The target was Protein GrpE, from the Parcubacteria group.

Target sequence: MSDKDKDPKEEAGSRKDRKDSKDELKKAKAERDEYLDGWKRAKADLINYKRDELRRLEQVVQFANEDMISDIITVIDSFELAIASMEKDNPAVKGTEMIKSKLEDVLKKRGVSRIIINKGDKFDPNFHEAVTTVSGESEKGDKPDTIAEEFEAGYMLYGKVIKASKVKVFK

Starting binder: DKSLFEEIIEILKEFLDVLKKAFPNNEEFQEILQEIAKRMKKYMPKNGTNSDERRFVVYILGILAAMFLSEFFQ

A model of the two together, with the target as the first chain:
Amino acid sequence: MSDKDKDPKEEAGSRKDRKDSKDELKKAKAERDEYLDGWKRAKADLINYKRDELRRLEQVVQFANEDMISDIITVIDSFELAIASMEKDNPAVKGTEMIKSKLEDVLKKRGVSRIIINKGDKFDPNFHEAVTTVSGESEKGDKPDTIAEEFEAGYMLYGKVIKASKVKVFK
Amino acid sequence: DKSLFEEIIEILKEFLDVLKKAFPNNEEFQEILQEIAKRMKKYMPKNGTNSDERRFVVYILGILAAMFLSEFFQ
Repeated sequence: MSDKDKDPKEEAGSRKDRKDSKDELKKAKAERDEYLDGWKRAKADLINYKRDELRRLEQVVQFANEDMISDIITVIDSFELAIASMEKDNPAVKGTEMIKSKLEDVLKKRGVSRIIINKGDKFDPNFHEAVTTVSGESEKGDKPDTIAEEFEAGYMLYGKVIKASKVKVFK
Repeated sequence: DKSLFEEIIEILKEFLDVLKKAFPNNEEFQEILQEIAKRMKKYMPKNGTNSDERRFVVYILGILAAMFLSEFFQ
């Protein structure tokens, strides 16, 4: 008898048992891989949650002193008025300027920045408060809504405006 | 490392020295400065954990600024 007439039971049983074991292994590996993917997604979600929580806590810390900072800014405004009215060679001017500078430095370390005003800047109500207007010649190419003068400094805390600059605006 | 409260306290001490030197012959002014310095020394915590303590310190800073402006414009 030739090899092509092999016992079907022996050949079919051997291949069937090996095929069933391979299928069970493939199924187990697929289930493991799905479980691992689910775990990886859950781990990524936890990492993202922790990152978002740390960012939220940073903002709480960043703005914890906002009320005290605003009160200190009011004091700095008073120093600016006083210094502007003093003679430059008055002995008290240097001491007062030093104290004002120290207050400004302490606030700068804590995320406070002054709103920068350049002559001819466009008026922006998000940053500026127009306390007076002046009728002046309109400048070529630009709108009359530009800043002529700054009366009081404006300030930001971590980029958020906490006091608008008080300005004179060309009409 | 230093809190905003601690740094403002240090600045208040320096401002007191500036004011003492600016108006040396004004006895009433000097007496008020000494009283403020006594109260600051008595209420000198290392950190302002209490919001009332923080507001008090800024209030004293404002009083000193107002006293300076008042004496300068007399």

All structures and binding outcomes here were predicted in silico, and none was measured.

## Trial 1: E14D + V58T + L69I

E14D + V58T + L69I outperformed the starting design in silico and became the incumbent, the design on which further mutations were made. In binder helix 1, the shorter D14 kept the salt bridge to target K102 but stopped packing against it. In helix 3, T58 traded valine's packing on target M68, D71 and I72 for a hydrogen bond to D71, while I69 only grazed target A82, where leucine had packed. Binder R54 also gained a salt bridge to target D71. Better polar pairing with that aspartate may have helped, but the mutations were not separated here.

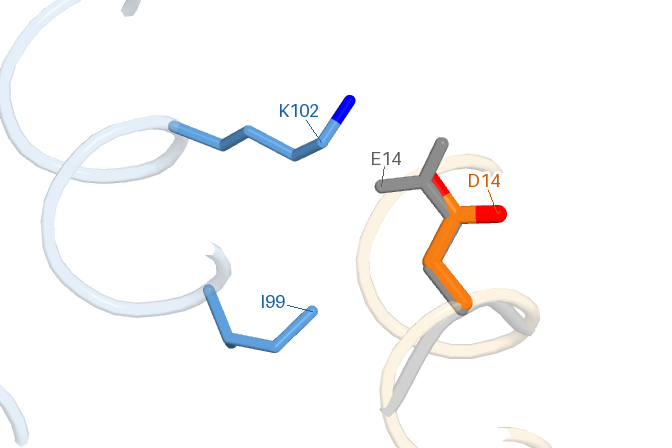
E14D beside target I99 and K102, with the old side chain gray, the new one orange and target residues blue. These views use one predicted model apiece and draw its polar contacts as dashes; some don't hold up in repeat predictions, and the text doesn't count them.

## Trial 2: E7I

E7I underperformed the incumbent by a wide margin in silico. E7, in binder helix 1, had formed salt bridges with target K109 and R110 while resting against V106. Isoleucine cannot pair with those positive charges, a likely reason for the drop, although the variant could not be placed reliably on the target.

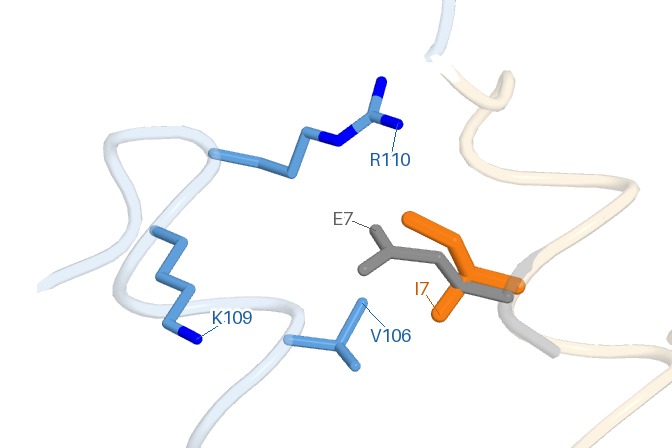
E7I with target V106, K109 and R110.

## Trial 3: L61V + F72L + F73S

In silico, L61V + F72L + F73S underperformed. Along binder helix 3, V61 still met target V75, L72 kept target M86 but lost N90, and S73 made no lasting contact where phenylalanine had touched target S85. All three side chains shrank, so thinner packing was a plausible cause, with no single mutation identifiable as responsible.

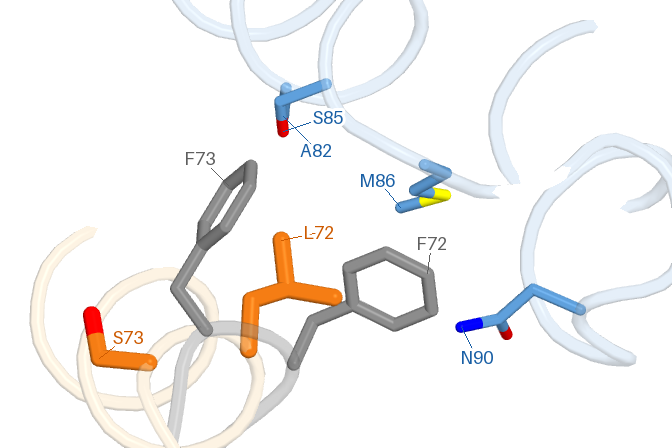
F72L + F73S near target A82, S85, M86 and N90.

## Trial 4: F72K

F72K underperformed in the predictions. Near the end of binder helix 3, the phenylalanine had lain against target M86 and N90, whereas lysine found no stable partner. Binder F73 also lost target S85, and new contacts elsewhere, with target P91, A92 and T96, did not compensate. A charge may have been a poor neighbour for the nonpolar methionine.

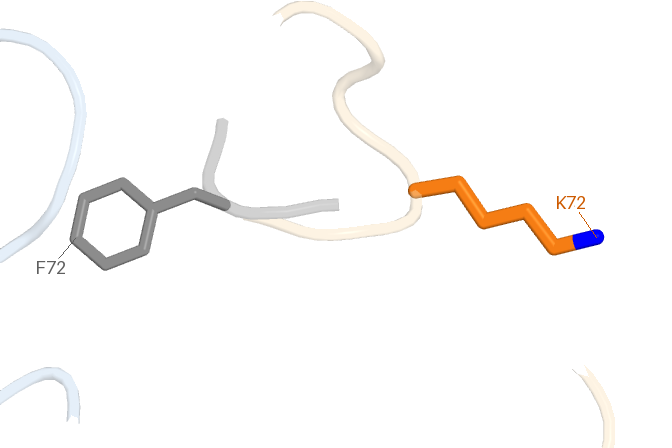
F72K, with the old binder overlaid on the new pose and no target residue near enough to draw.

## Trial 5: K2E + L4F + R54Q

K2E + L4F + R54Q greatly underperformed in silico. Before the change, the loop residue K2 of the binder had made a backbone hydrogen bond to target R110, and L4 in helix 1 had nestled among target N65, M68, I69 and R110. Binder R54, in helix 3, had bridged to target D67 and D71. No trustworthy arrangement emerged for the variant. Neutral glutamine could not preserve those salt bridges, but the reversed charge at 2 or the bulk at 4 may also have mattered.

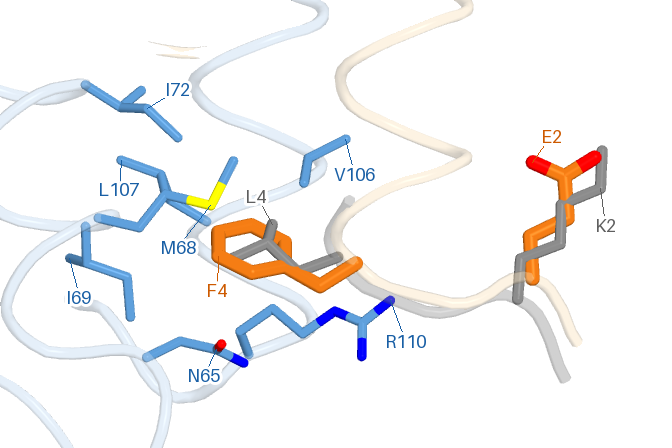
K2E + L4F with target residues including N65, M68, I69 and R110.

## Trial 6: I69L

I69L, a return to the starting residue in binder helix 3, underperformed in silico. Leucine packed on target A82 more fully than isoleucine had, so the local contact did not explain the result. Helix 1 contacts shifted, however: binder F15 left target F79 and gained G95 and T96, while binder V18 lost target G95 and I99. Isoleucine may have suited the overall seating of the two helices.

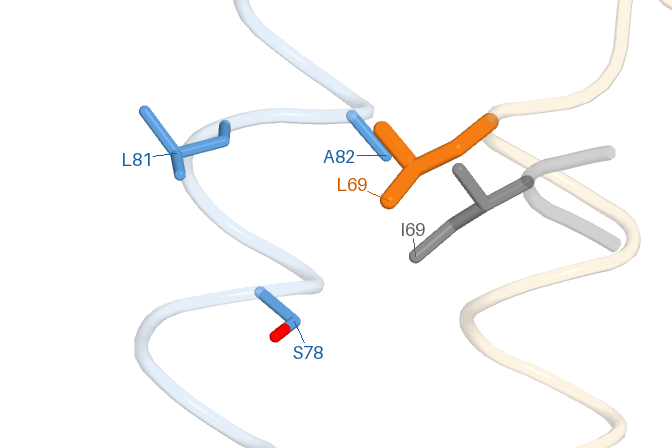
I69L beside target S78, L81 and A82.

## Trial 7: R54Y

With R54Y, the binder severely underperformed in silico. The arginine had packed against target D67 and M68 and formed salt bridges with D67 and D71. The tyrosine variant gave no dependable binding geometry. An uncharged ring was presumably a poor replacement opposite two carboxylates.

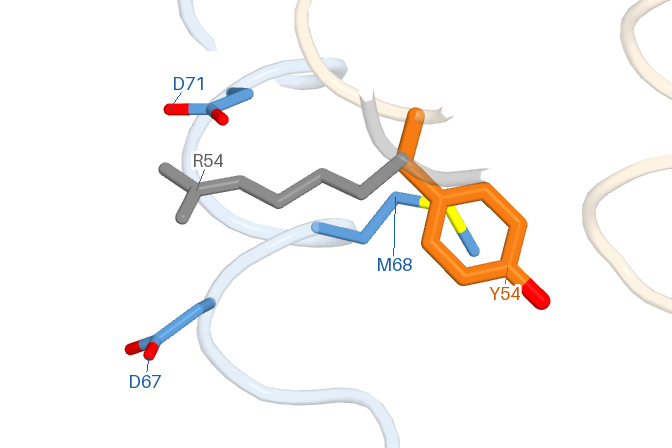
R54Y with target D67, M68 and D71.

## Trial 8: A65I

A65I outperformed the incumbent in silico and was carried forward. In binder helix 3, alanine had reached only target F79, while isoleucine reached both V75 and F79, suggesting that it filled spare room on this hydrophobic surface. Elsewhere, binder V57 gained target M68, binder F72 gained target V93, and binder F73 moved from target S85 to M86.

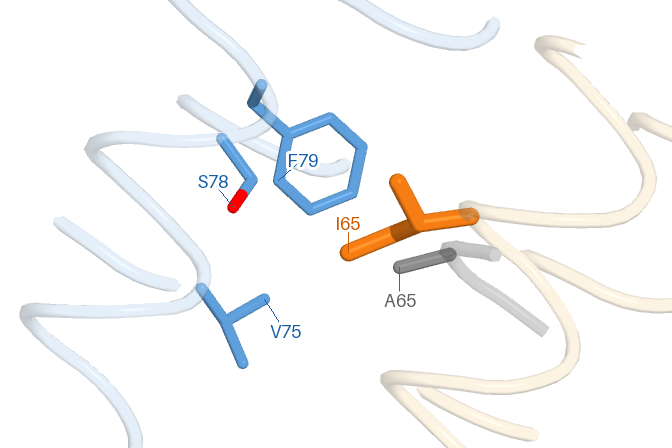
A65I beside target V75, S78 and F79.

## Trial 9: L4R + D14L + I65W

L4R + D14L + I65W heavily underperformed the new incumbent in silico, and its placement on the target was uncertain. Each mutation had a possible cost. L4R put a charge where leucine had met target M68 and I69, close to the positive R110. D14L removed the partner of target K102, and I65W may have overfilled the space at target V75 and F79. Their shares could not be told apart.

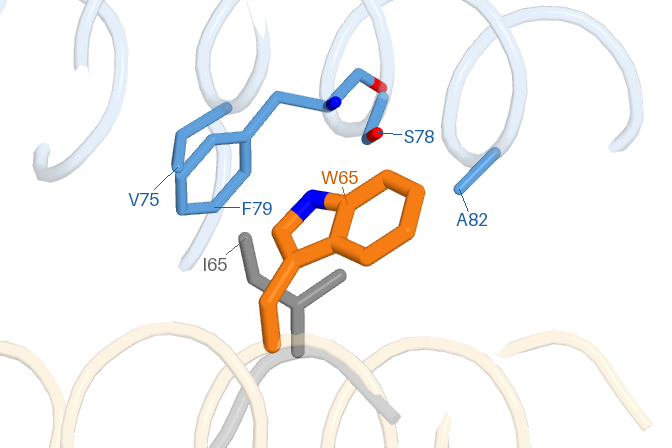
I65W, with the variant overlaid on the earlier design's pose, near target V75, S78, F79 and A82.

## Trial 10: E7W

The E7W variant underperformed sharply in silico. Tryptophan kept the packing on target V106, which binder I11 now also touched, but the salt bridges to target K109 and R110 were gone. Together with E7I, this suggested that the site needed a negative charge, for which neither aliphatic nor aromatic bulk could substitute.

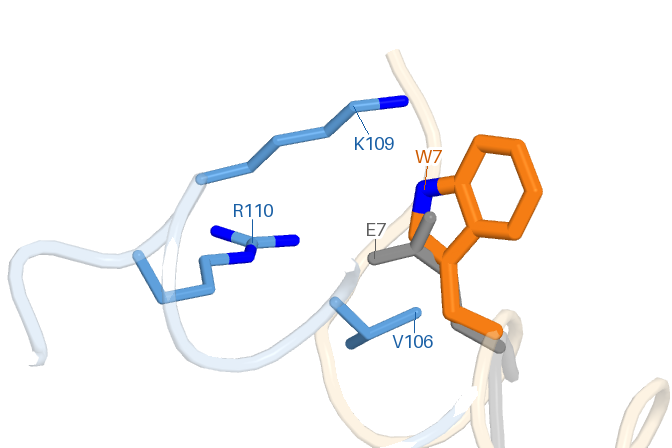
E7W near target V106, K109 and R110.

## Trial 11: R54K

R54K underperformed by a large margin in silico. Like arginine in the incumbent, lysine packed on target D67 and M68 and formed a salt bridge with D71, so the contacts offered no explanation. Arginine's broad, flat guanidinium group can donate more hydrogen bonds than lysine's amine, which may have mattered beside two aspartates.

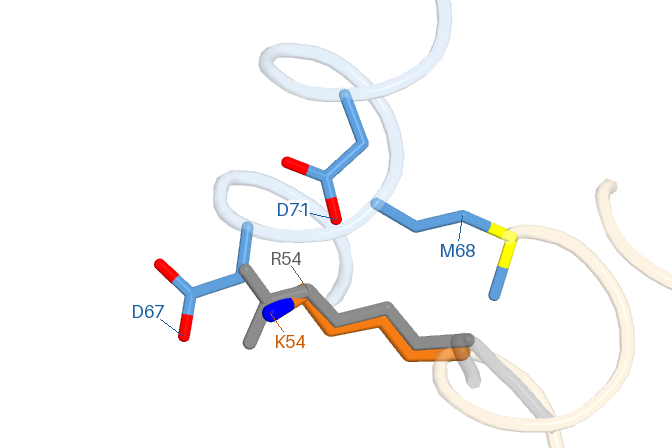
R54K beside target D67, M68 and D71.

## Trial 12: F68L

F68L roughly matched the incumbent in silico and was not adopted. In binder helix 3, leucine retained target M86 and T96 but gave up A92, which binder F23 picked up. A smaller hydrophobic side chain apparently sufficed. Farther away, binder R54 lost its bridge to target D71 while binder F5 and I8 gained target M68, changes that may have offset one another.

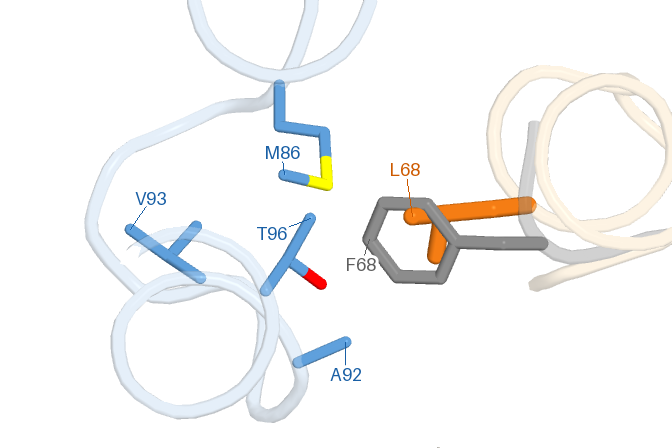
F68L among target M86, A92, V93 and T96.

## Trial 13: M40A

In silico, M40A outperformed the incumbent and replaced it. Neither methionine nor alanine at this position in binder helix 2 touched the target consistently, so the effect was probably indirect, perhaps through the packing of the binder's own helices. Binder F5 gained target M68 as binder V57 lost it, binder I11 gained target V106, and binder R54 added a salt bridge to target D67.

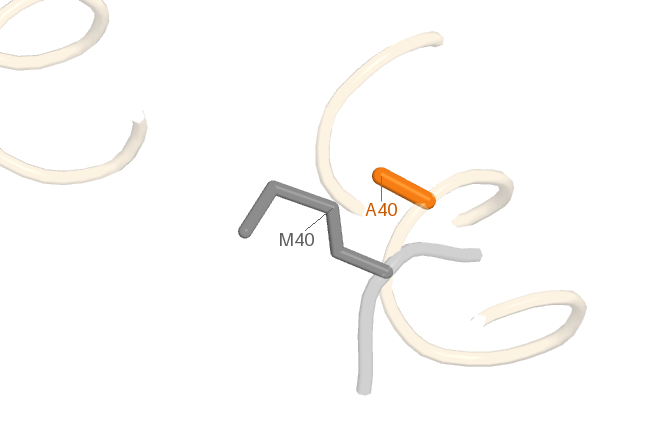
M40A, with no target residue close enough to be shown.

## Trial 14: F72A

F72A performed about level with the incumbent in silico and was not kept. Alanine still touched target M86 but no longer reached N90 or V93. New contacts, including binder F23 with target A92 and binder F68 with target A82, may have made up the difference. The ring at 72 appeared dispensable in this design.

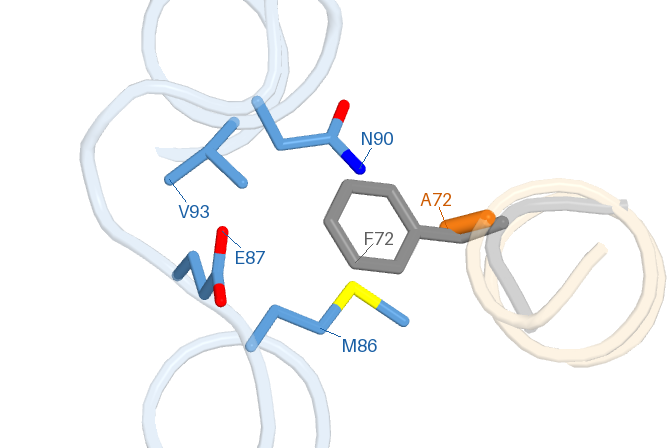
F72A near target M86, E87, N90 and V93.

## Trial 15: V18F

V18F strongly underperformed in silico. Valine in binder helix 1 had fitted against target G95 and I99, and phenylalanine kept only G95. Binder A22 also lost target A92, and binder F68 and F72 lost target V93. Glycine lets a neighbouring helix approach closely, so a large ring there may have wedged the surfaces apart.

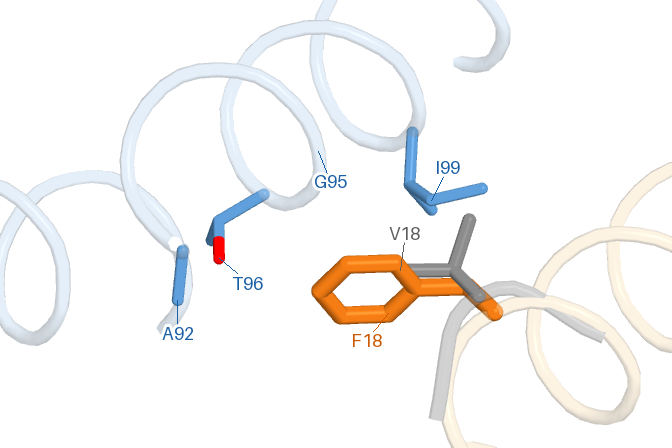
V18F beside target A92, G95, T96 and I99.

## Trial 16: F72L

On its own, F72L underperformed in silico. Leucine kept target M86 and exchanged N90 and V93 for A82, while binder helix 1 lost contacts with target M68, A92 and V106. Since alanine had been tolerated, loss of the ring was not a sufficient explanation. Leucine's branched shape may instead have shifted how the binder sat.

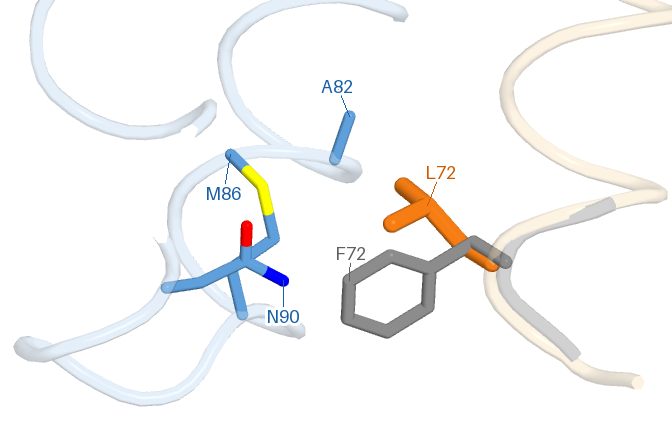
F72L near target A82, M86 and N90, with the old binder overlaid on the new pose.

## Trial 17: A22E

A22E underperformed steeply in the predictions. Alanine in binder helix 1 had rested on target A92, and glutamate kept that contact and added a hydrogen bond to its backbone. However, binder F68 and F72 lost target V93, and binder F73 lost target M86. The longer, charged side chain probably disturbed hydrophobic packing worth more than the new bond.

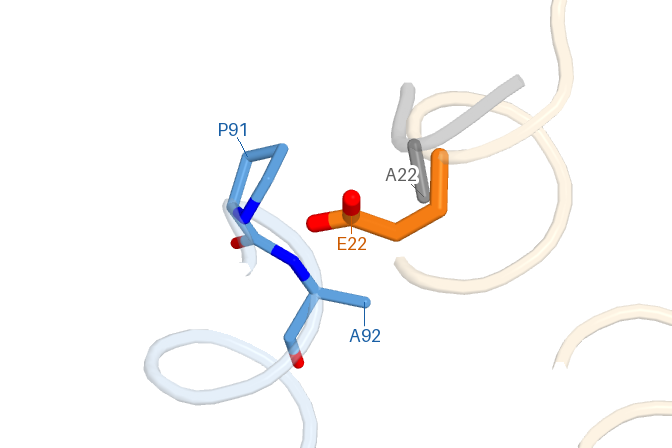
A22E beside target P91 and A92.

## Trial 18: R54K + F72A + F73L

R54K + F72A + F73L greatly underperformed the incumbent in silico. Binder K54 bridged to target D71 but lost D67, binder A72 kept only target M86, and binder L73 left M86 and merely brushed target S85. Given the earlier single mutations, R54K was the likeliest cause, although F73L was never tested alone.

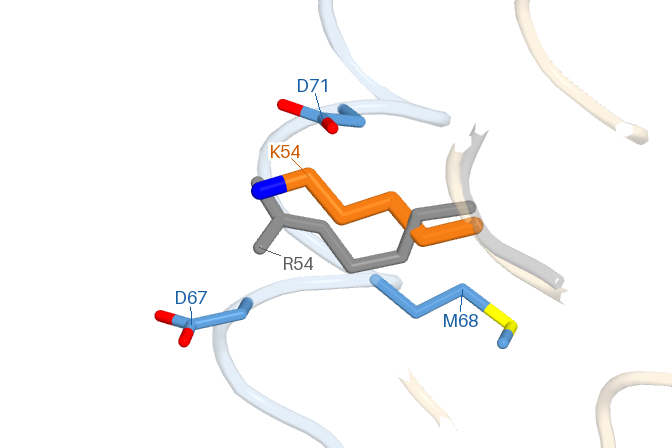
R54K with target D67, M68 and D71.

## The final design and what the predictions favored

The best design carried E14D + M40A + V58T + A65I + L69I. It far outperformed the starting binder in silico, and its interface was predicted with confidence.

Final binder: DKSLFEEIIEILKDFLDVLKKAFPNNEEFQEILQEIAKRAKKYMPKNGTNSDERRFVTYILGILIAMFISEFFQ

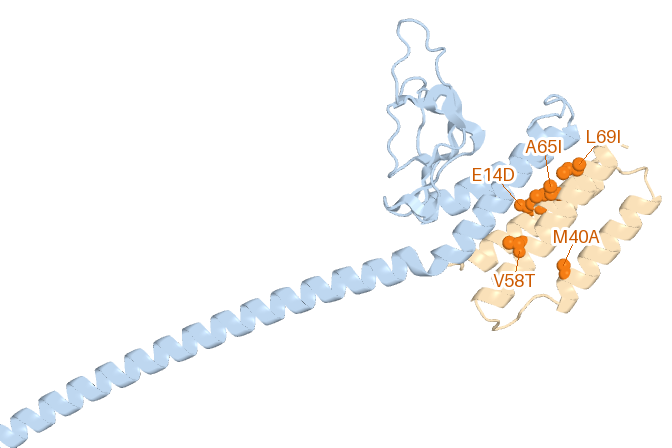
The final complex, with the target pale blue, the binder pale orange and the side chains that differ from the start as orange spheres.

The predictions favored a hydrophobic face on binder helices 1 and 3, edged by complementary charges. The clearest preferences were glutamate at binder position 7, opposite target K109 and R110, and arginine at 54, opposite target D67 and D71. Binder D14 paired with target K102, and binder T58 lay against target D71, though neither mutation was isolated.

Between these charges, binder L4, F5, I8, I11, F15 and L61 covered the nonpolar surface of the target helices. Isoleucine was favored over alanine at binder position 65, by target F79, and over leucine at 69, by target A82. Binder F68, F72 and F73 gathered around target M86, with leucine tolerated at 68 and alanine at 72. Away from the interface, alanine was favored over methionine at 40.

Small nonpolar side chains were preferred at binder positions 18 and 22, facing target G95 and A92. The changes to avoid, on these predictions, were a large ring at 18, glutamate at 22, hydrophobic replacements at 7, lysine or leucine at 72, and tyrosine or even lysine at 54.